# Designing a minibinder for a Halomonadaceae site-specific integrase

Integrase target: MDTHNQPPKLMDRVKAIMRVKRYSPRTVKTYCYWVRYFIRFNGLRHPASMGGPEVKAFLEHLAVRRHVAAAKQDQTLNALVFSIGMY

Starting minibinder: SIQEAIDRRLRVLLAASSPQDVADRADRLRREVREEGSDDAPEILEAIGIAFSVVLLRHEARENGGADWRSVLND

Folding the sequences together gives this model.
């Protein structure tokens, strides 16, 4: 009849493993950001129900986002050079 | 391909038997990637970190019920 005992919150357990591995506070914060993003990316699914396909799709999404941002940077610089250097 | 390199490492992390094993495997994979010295190493290392984080979450959610998992979304 021990209904008041609850395990530590899920994120606290995840952080505990990272602290045992001596990850810096900044690294822990970054990994927590990715964990939250991953869950939102996959909607209302319990983390235990997600596996390889979901993780792969997430990594591919991040890679596409990264490449789009880099391409926009290059286009902006090229346009500026043409605008400024005409005379 | 860089996607193949990432997929191989993801499969290694997914095969882990416990939260501690996920972390130990991630350390080994990062060390191996750094030793290889590929131009792709920064992207592969980032992918290992992301994969480690979410695979660790999955293992913790499985082992301890994770009934309050939605609290993870709160900052």
């Amino acid at each position: 009849m021990d209904t008041h005992n609850q395990p530590p919150k899920l994120m606290d357990r995840v952080k505990a493993i990272m602290r045992v591995k001596r990850y810096s506070p900044r690294t822990v914060k970054t990994y927590c950001y990715w964990v939250r993003y991953f869950i939102r990316f996959n909607g209302l699914r319990h983390p235990a129900s997600m596996g390889g396909p979901e993780v792969k799709a997430f990594l591919e999404h991040l890679a596409v986002r990264r490449h789009v941002a880099a391409a926009k940077q290059d286009q902006t610089l090229n346009a500026l050079v043409f605008s400024i250097g005409m005379y | 391909s860089i996607q193949e390199a990432i997929d191989r490492r993801l499969r290694v992390l997914l095969a882990a038997s416990s939260p501690q094993d996920v972390a130990d495997r991630a350390d080994r994979l990062r060390r191996e990637v750094r030793e290889e010295g590929s131009d792709d190493a920064p992207e592969i290392l980032e992918a290992i970190g992301i994969a480690f984080s979410v695979v660790l979450l999955r293992h913790e959610a499985r082992e301890n019920g994770g009934a309050d998992w939605r609290s993870v979304l709160n900052d």

All complexes here were modeled, and every binding outcome is a prediction drawn from them rather than a measurement.

1. D7E+D24N left predicted binding about the same. Binder Glu7 kept the salt bridge to target Lys56 but lay near the like-charged target Glu60. Asn24 replaced a salt bridge to target Lys21 with a hydrogen bond. The starting sequence remained the working design.

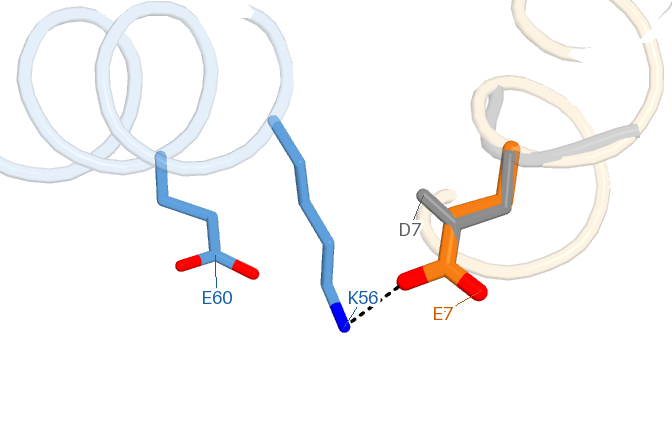
D7E near target Lys56 and Glu60, with the old side chain gray, the new one orange and target residues blue. These views use one predicted model apiece and draw its polar contacts as dashes; the discussion ignores those that don't recur across predictions.

2. I50A+V54A was predicted to strengthen binding and became the working design. In binder helix 3, Ile50 had touched target Trp34, Phe58, Leu59 and Leu62; Ala50 kept only Trp34. Ala54 still met target Phe38 and Val55. Binder Ala51 gained contact with target Leu59, and Ser53 hydrogen-bonded to the target's Tyr31 backbone. The smaller side chains may have let the helix seat better.

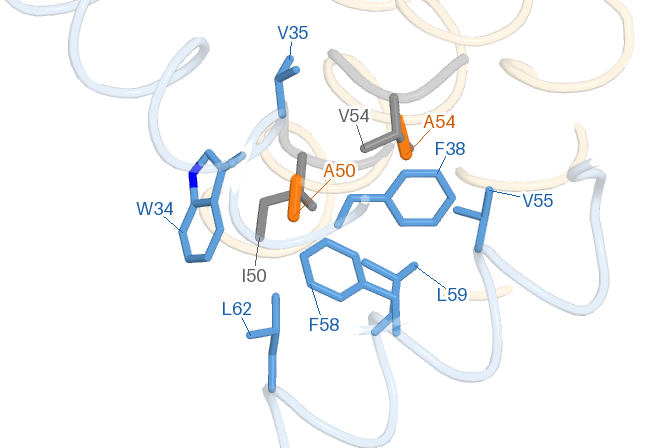
I50A+V54A beside target Trp34, Phe38, Val55, Phe58, Leu59 and Leu62.

3. F52L+A61Y+W69M was computed to be highly unfavorable, and no reliable pose emerged. Binder Phe52 had rested against target Tyr23 and Tyr31, Ala61 against Leu10, Pro47 and Ala48, and Trp69 against Leu10, Ile39 and residues 44–47. Lost aromatic packing or crowding by tyrosine could each have been responsible.

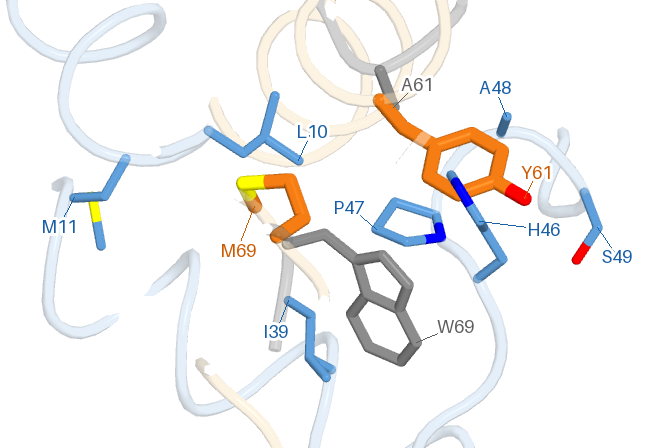
W69M and A61Y laid onto the earlier design's pose, near target Leu10, Ile39, His46, Pro47 and Ala48.

4. Q20L+R58I+R62Q was computed to be favorable, and all three substitutions joined the working design. Binder Leu20 met target Val20, where glutamine had touched Ile17. Ile58 kept arginine's contact with target Met50 and added Phe38 and Gly51, while Gln62 preserved the hydrogen bond to the target's Ala48 backbone. Better nonpolar packing, or less positive charge facing a basic target, may have helped.

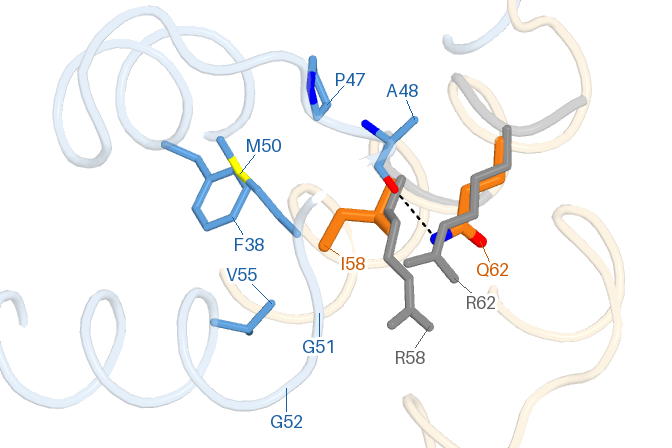
R58I and R62Q near target Phe38, Ala48, Met50 and Gly51.

5. E43K+Q62I was predicted to weaken binding greatly. Binder Lys43 lost glutamate's salt bridge to target Arg66. Ile62 touched target Pro47 and Ala48, but its side chain could not hydrogen-bond to the backbone. The pose shifted, and binder Asp7 and Leu10 lost their hold on target Lys56. Either substitution could have driven this.

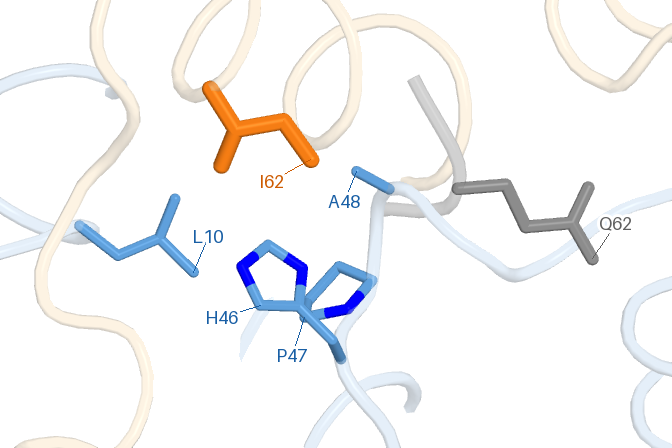
Q62I near target Pro47 and Ala48, with the old binder laid onto the variant's pose.

6. With D7N+A47R, predicted binding hardly changed. Binder Asn7 gave up the salt bridge to target Lys56. Arg47 reached target Leu62 and Ala63, where alanine had only grazed Leu59, but approached the positive Arg66. Gains and losses may have canceled, and the working design stood.

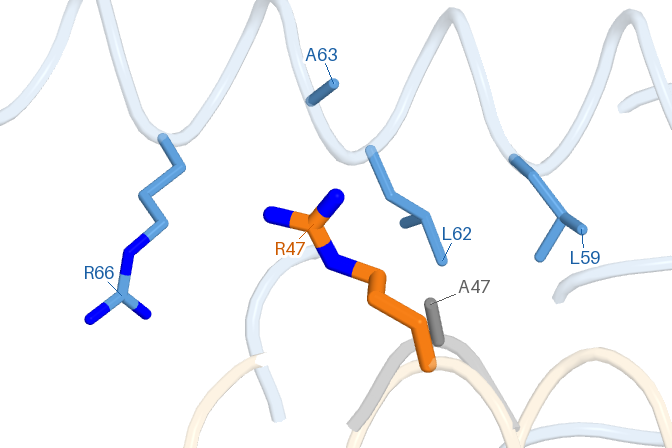
A47R beside target Leu59, Leu62, Ala63 and Arg66.

7. L14E+L20G+N64D was computed to be strongly unfavorable. Binder residue 14 left target Gly52 for a salt bridge with Lys56, while Asp7 lost its own bridge to that lysine. Gly20 lost target Val20, and Asp64 scarcely reached Arg13. As the pose shifted, binder helix 2 lost packing against target Ile17 and Lys21. Competition for the lysine or a helix loosened by glycine might explain it.

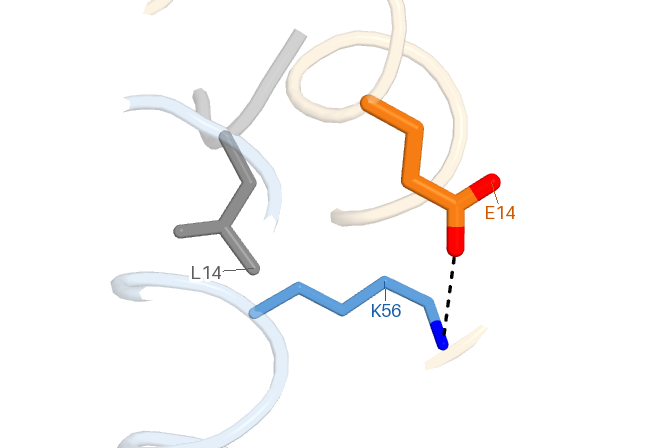
L14E and target Lys56, with the old binder laid onto the variant's pose.

8. E46A+F52T+A54L was predicted to weaken binding. Binder Ala46 lost the salt bridge to target Arg66 and most contact with Trp34, and Thr52 kept Tyr31 but lost Tyr23. Leu54 added target Val35 and Phe58 to its neighbors. That extra packing did not rescue the variant, and the bulk may itself have hindered seating.

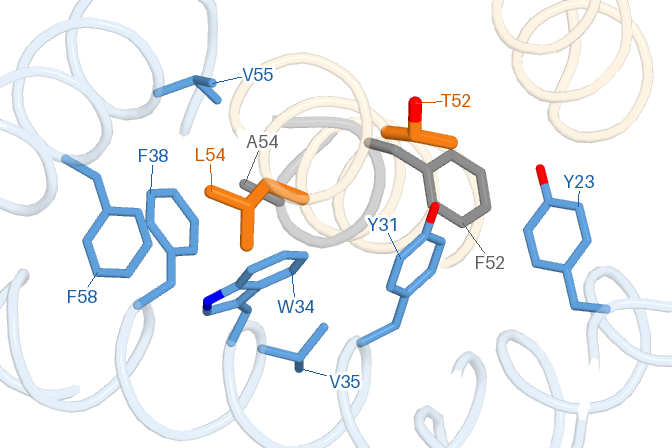
A54L and F52T among target Tyr23, Tyr31, Val35, Phe38, Val55 and Phe58.

9. For L56K+A67G, the computed effect was severely unfavorable. Binder Leu56 had covered target Val14 and Ile17; lysine kept only Ile17 and brought a charge to this nonpolar patch. Binder Glu60 lost its salt bridge to target Arg13, though Glu63 formed one. Gly67 lost alanine's packing on target Pro8 and Leu10, and Asp68 lost its backbone hydrogen bond to Pro8. The misplaced charge and a more flexible loop were both plausible causes.

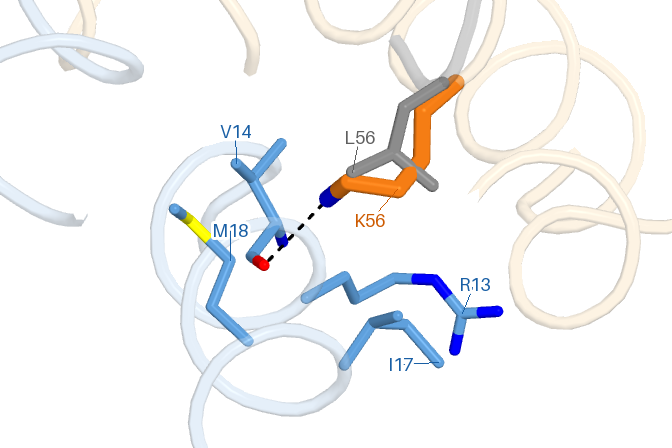
L56K near target Arg13, Val14, Ile17 and Met18.

10. L56I+V72I was computed to be roughly neutral and was not kept. Binder Ile56 also lost target Val14, suggesting that this loss alone did not explain the previous result. In helix 4, Ile72 added target Leu10 and Val35 but lost the backbone hydrogen bond to Arg36.

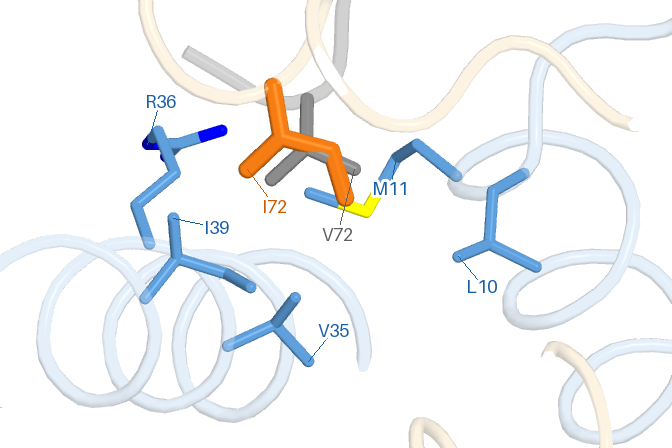
V72I among target Leu10, Met11, Val35, Arg36 and Ile39.

11. Weaker binding was predicted for L10V+A47G+A51M. Shortening binder Leu10 kept target Val55 but lost Lys56 and Leu59. Gly47, like alanine, only brushed target Leu59, and Met51 found no partner beyond that same leucine. Binder Glu43 also lost target Arg66. Thinner packing from helix 1, or a disturbed helix 3, may have been the cost.

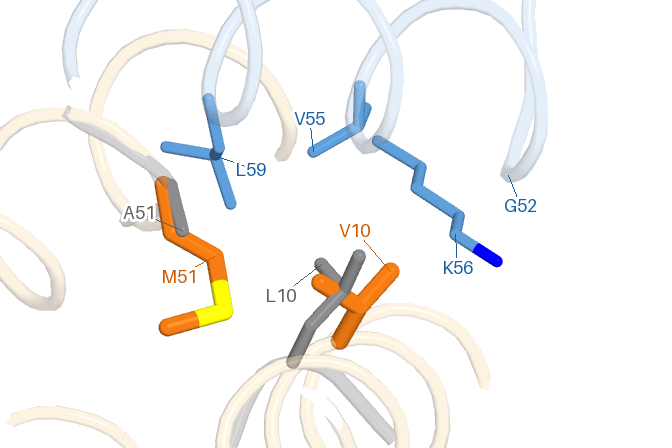
L10V and A51M near target Val55, Lys56 and Leu59.

12. Q3E+E43F made little difference to predicted binding and was set aside. Binder residue 3 had no stable contact in either form. Phe43 exchanged the salt bridge for packing against target Ala63 and Arg66. That bridge therefore seemed replaceable, pointing to the positive charge or to Q62I in variant 5.

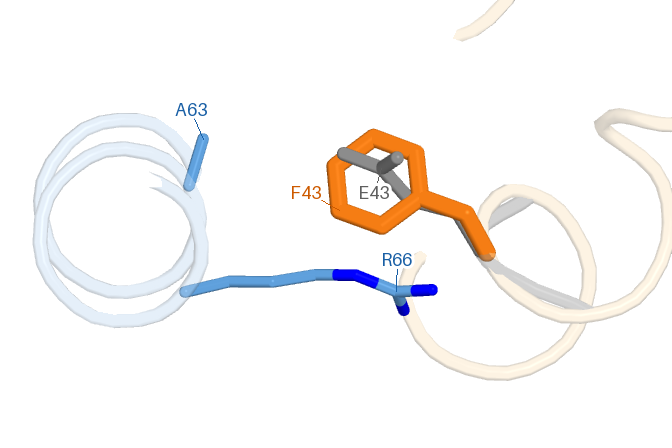
E43F beside target Ala63 and Arg66.

13. A23G+R30Y+D75Q left computed binding essentially level, so none was carried forward. Binder Gly23 loosened contact with target Lys21, Tyr30 kept arginine's hydrogen bond to target Tyr31, and Gln75 lay against target Arg36, which aspartate had only skimmed. These small trades may have balanced.

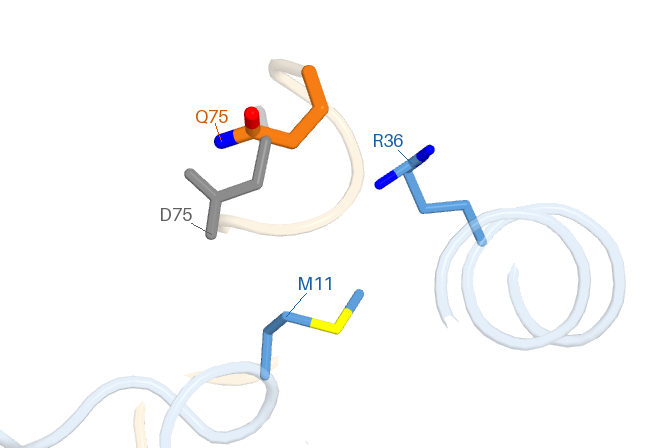
D75Q near target Met11 and Arg36.

14. E43D+S53A was predicted neither to strengthen nor to weaken binding appreciably. The shorter binder Asp43 still paired with target Arg66. Ala53 kept target Trp34 and replaced the hydrogen bond to Tyr31 with packing, so that bond appeared dispensable. The working design was unchanged.

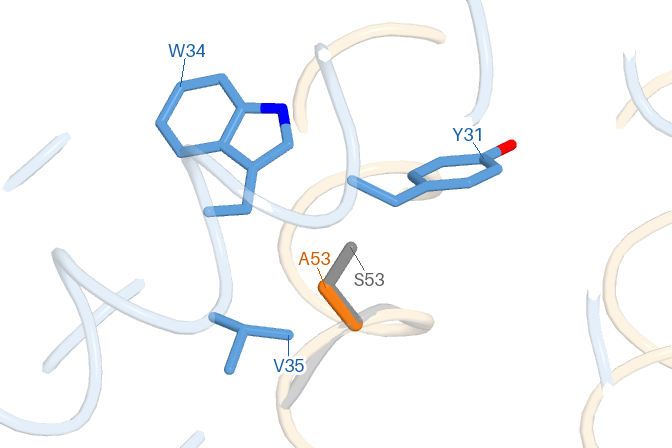
S53A beside target Tyr31, Trp34 and Val35.

15. L29A+A50P+N64G also had little computed effect and was not adopted. Binder residue 29 made no lasting target contact either way, and Gly64 lost target Arg13. Pro50 kept target Trp34 and added Leu62. Although proline often disrupts helices, its compact ring seemed tolerated here.

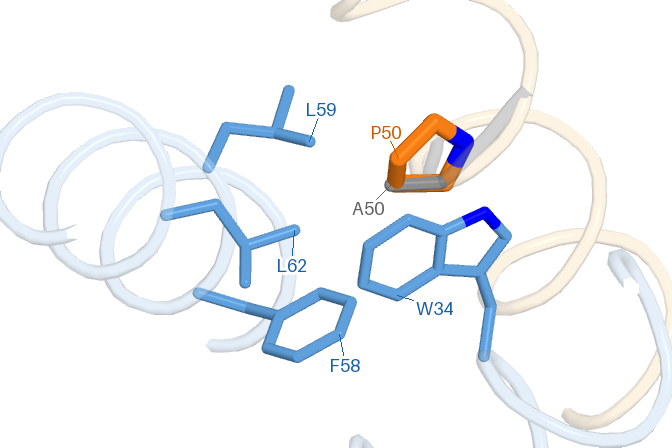
A50P near target Trp34, Phe58, Leu59 and Leu62.

16. Predicted binding stayed about the same with L14T+L20V. Binder Thr14 retained only faint contact with target Gly52, and the binder's new valine left target Val20 and just grazed Ile17. Both leucine contacts thus looked expendable, suggesting that variant 7 suffered from more than their removal.

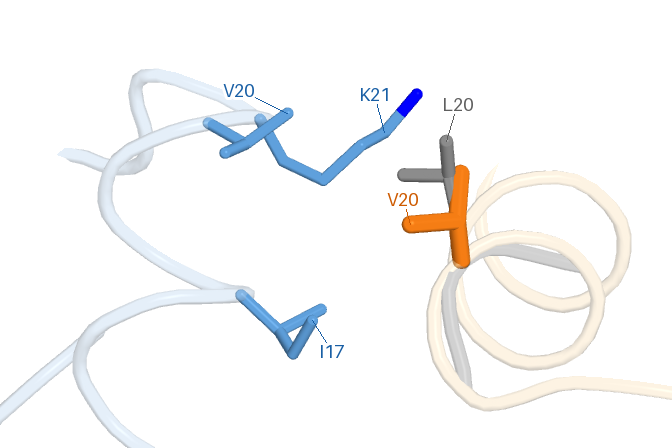
L20V near target Ile17, Val20 and Lys21.

The best design overall was variant 4, carrying Q20L+I50A+V54A+R58I+R62Q. It had a confidently modeled interface and was predicted to bind far better than the start.

Final minibinder: SIQEAIDRRLRVLLAASSPLDVADRADRLRREVREEGSDDAPEILEAIGAAFSAVLLIHEAQENGGADWRSVLND

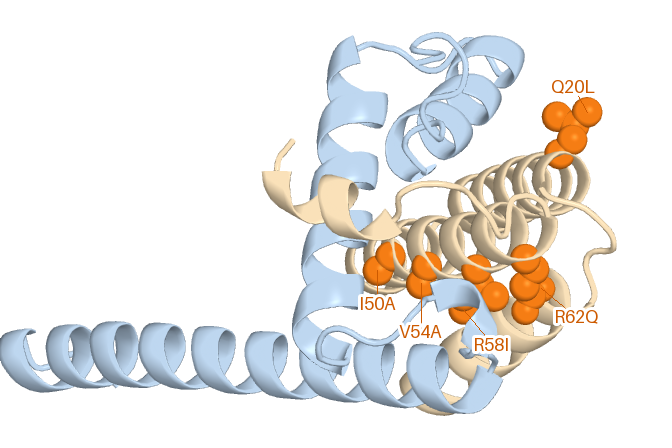
The final complex, with the target pale blue, the binder pale orange and side chains differing from the start as orange spheres.

The predictions favored a binder whose helix 3 fitted the target's nonpolar face without excess bulk: compact residues at 50 and 54 against Trp34, Phe38 and Val55, an aliphatic residue at 56 against Ile17, and isoleucine at 58 against Phe38 and Met50. Binder Leu57, never varied, packed between target Val35, Ile39 and Pro47. Around this core they favored keeping binder Leu10, aromatic Phe52 and Trp69, small Ala61 and Ala67, a hydrogen-bonding side chain at 62, and Glu46 facing target Arg66. Individual salt bridges from binder positions 7, 24 and 43 appeared replaceable.

The predictions argued against variants with lysine at binder position 43 or 56, large side chains at 51, 54 or 61, smaller replacements for Leu10, Phe52 or Trp69, isoleucine at 62, glutamate at 14, or glycine at 20, 47 or 67. Since substitutions always came in groups, each of these preferences remained an inference.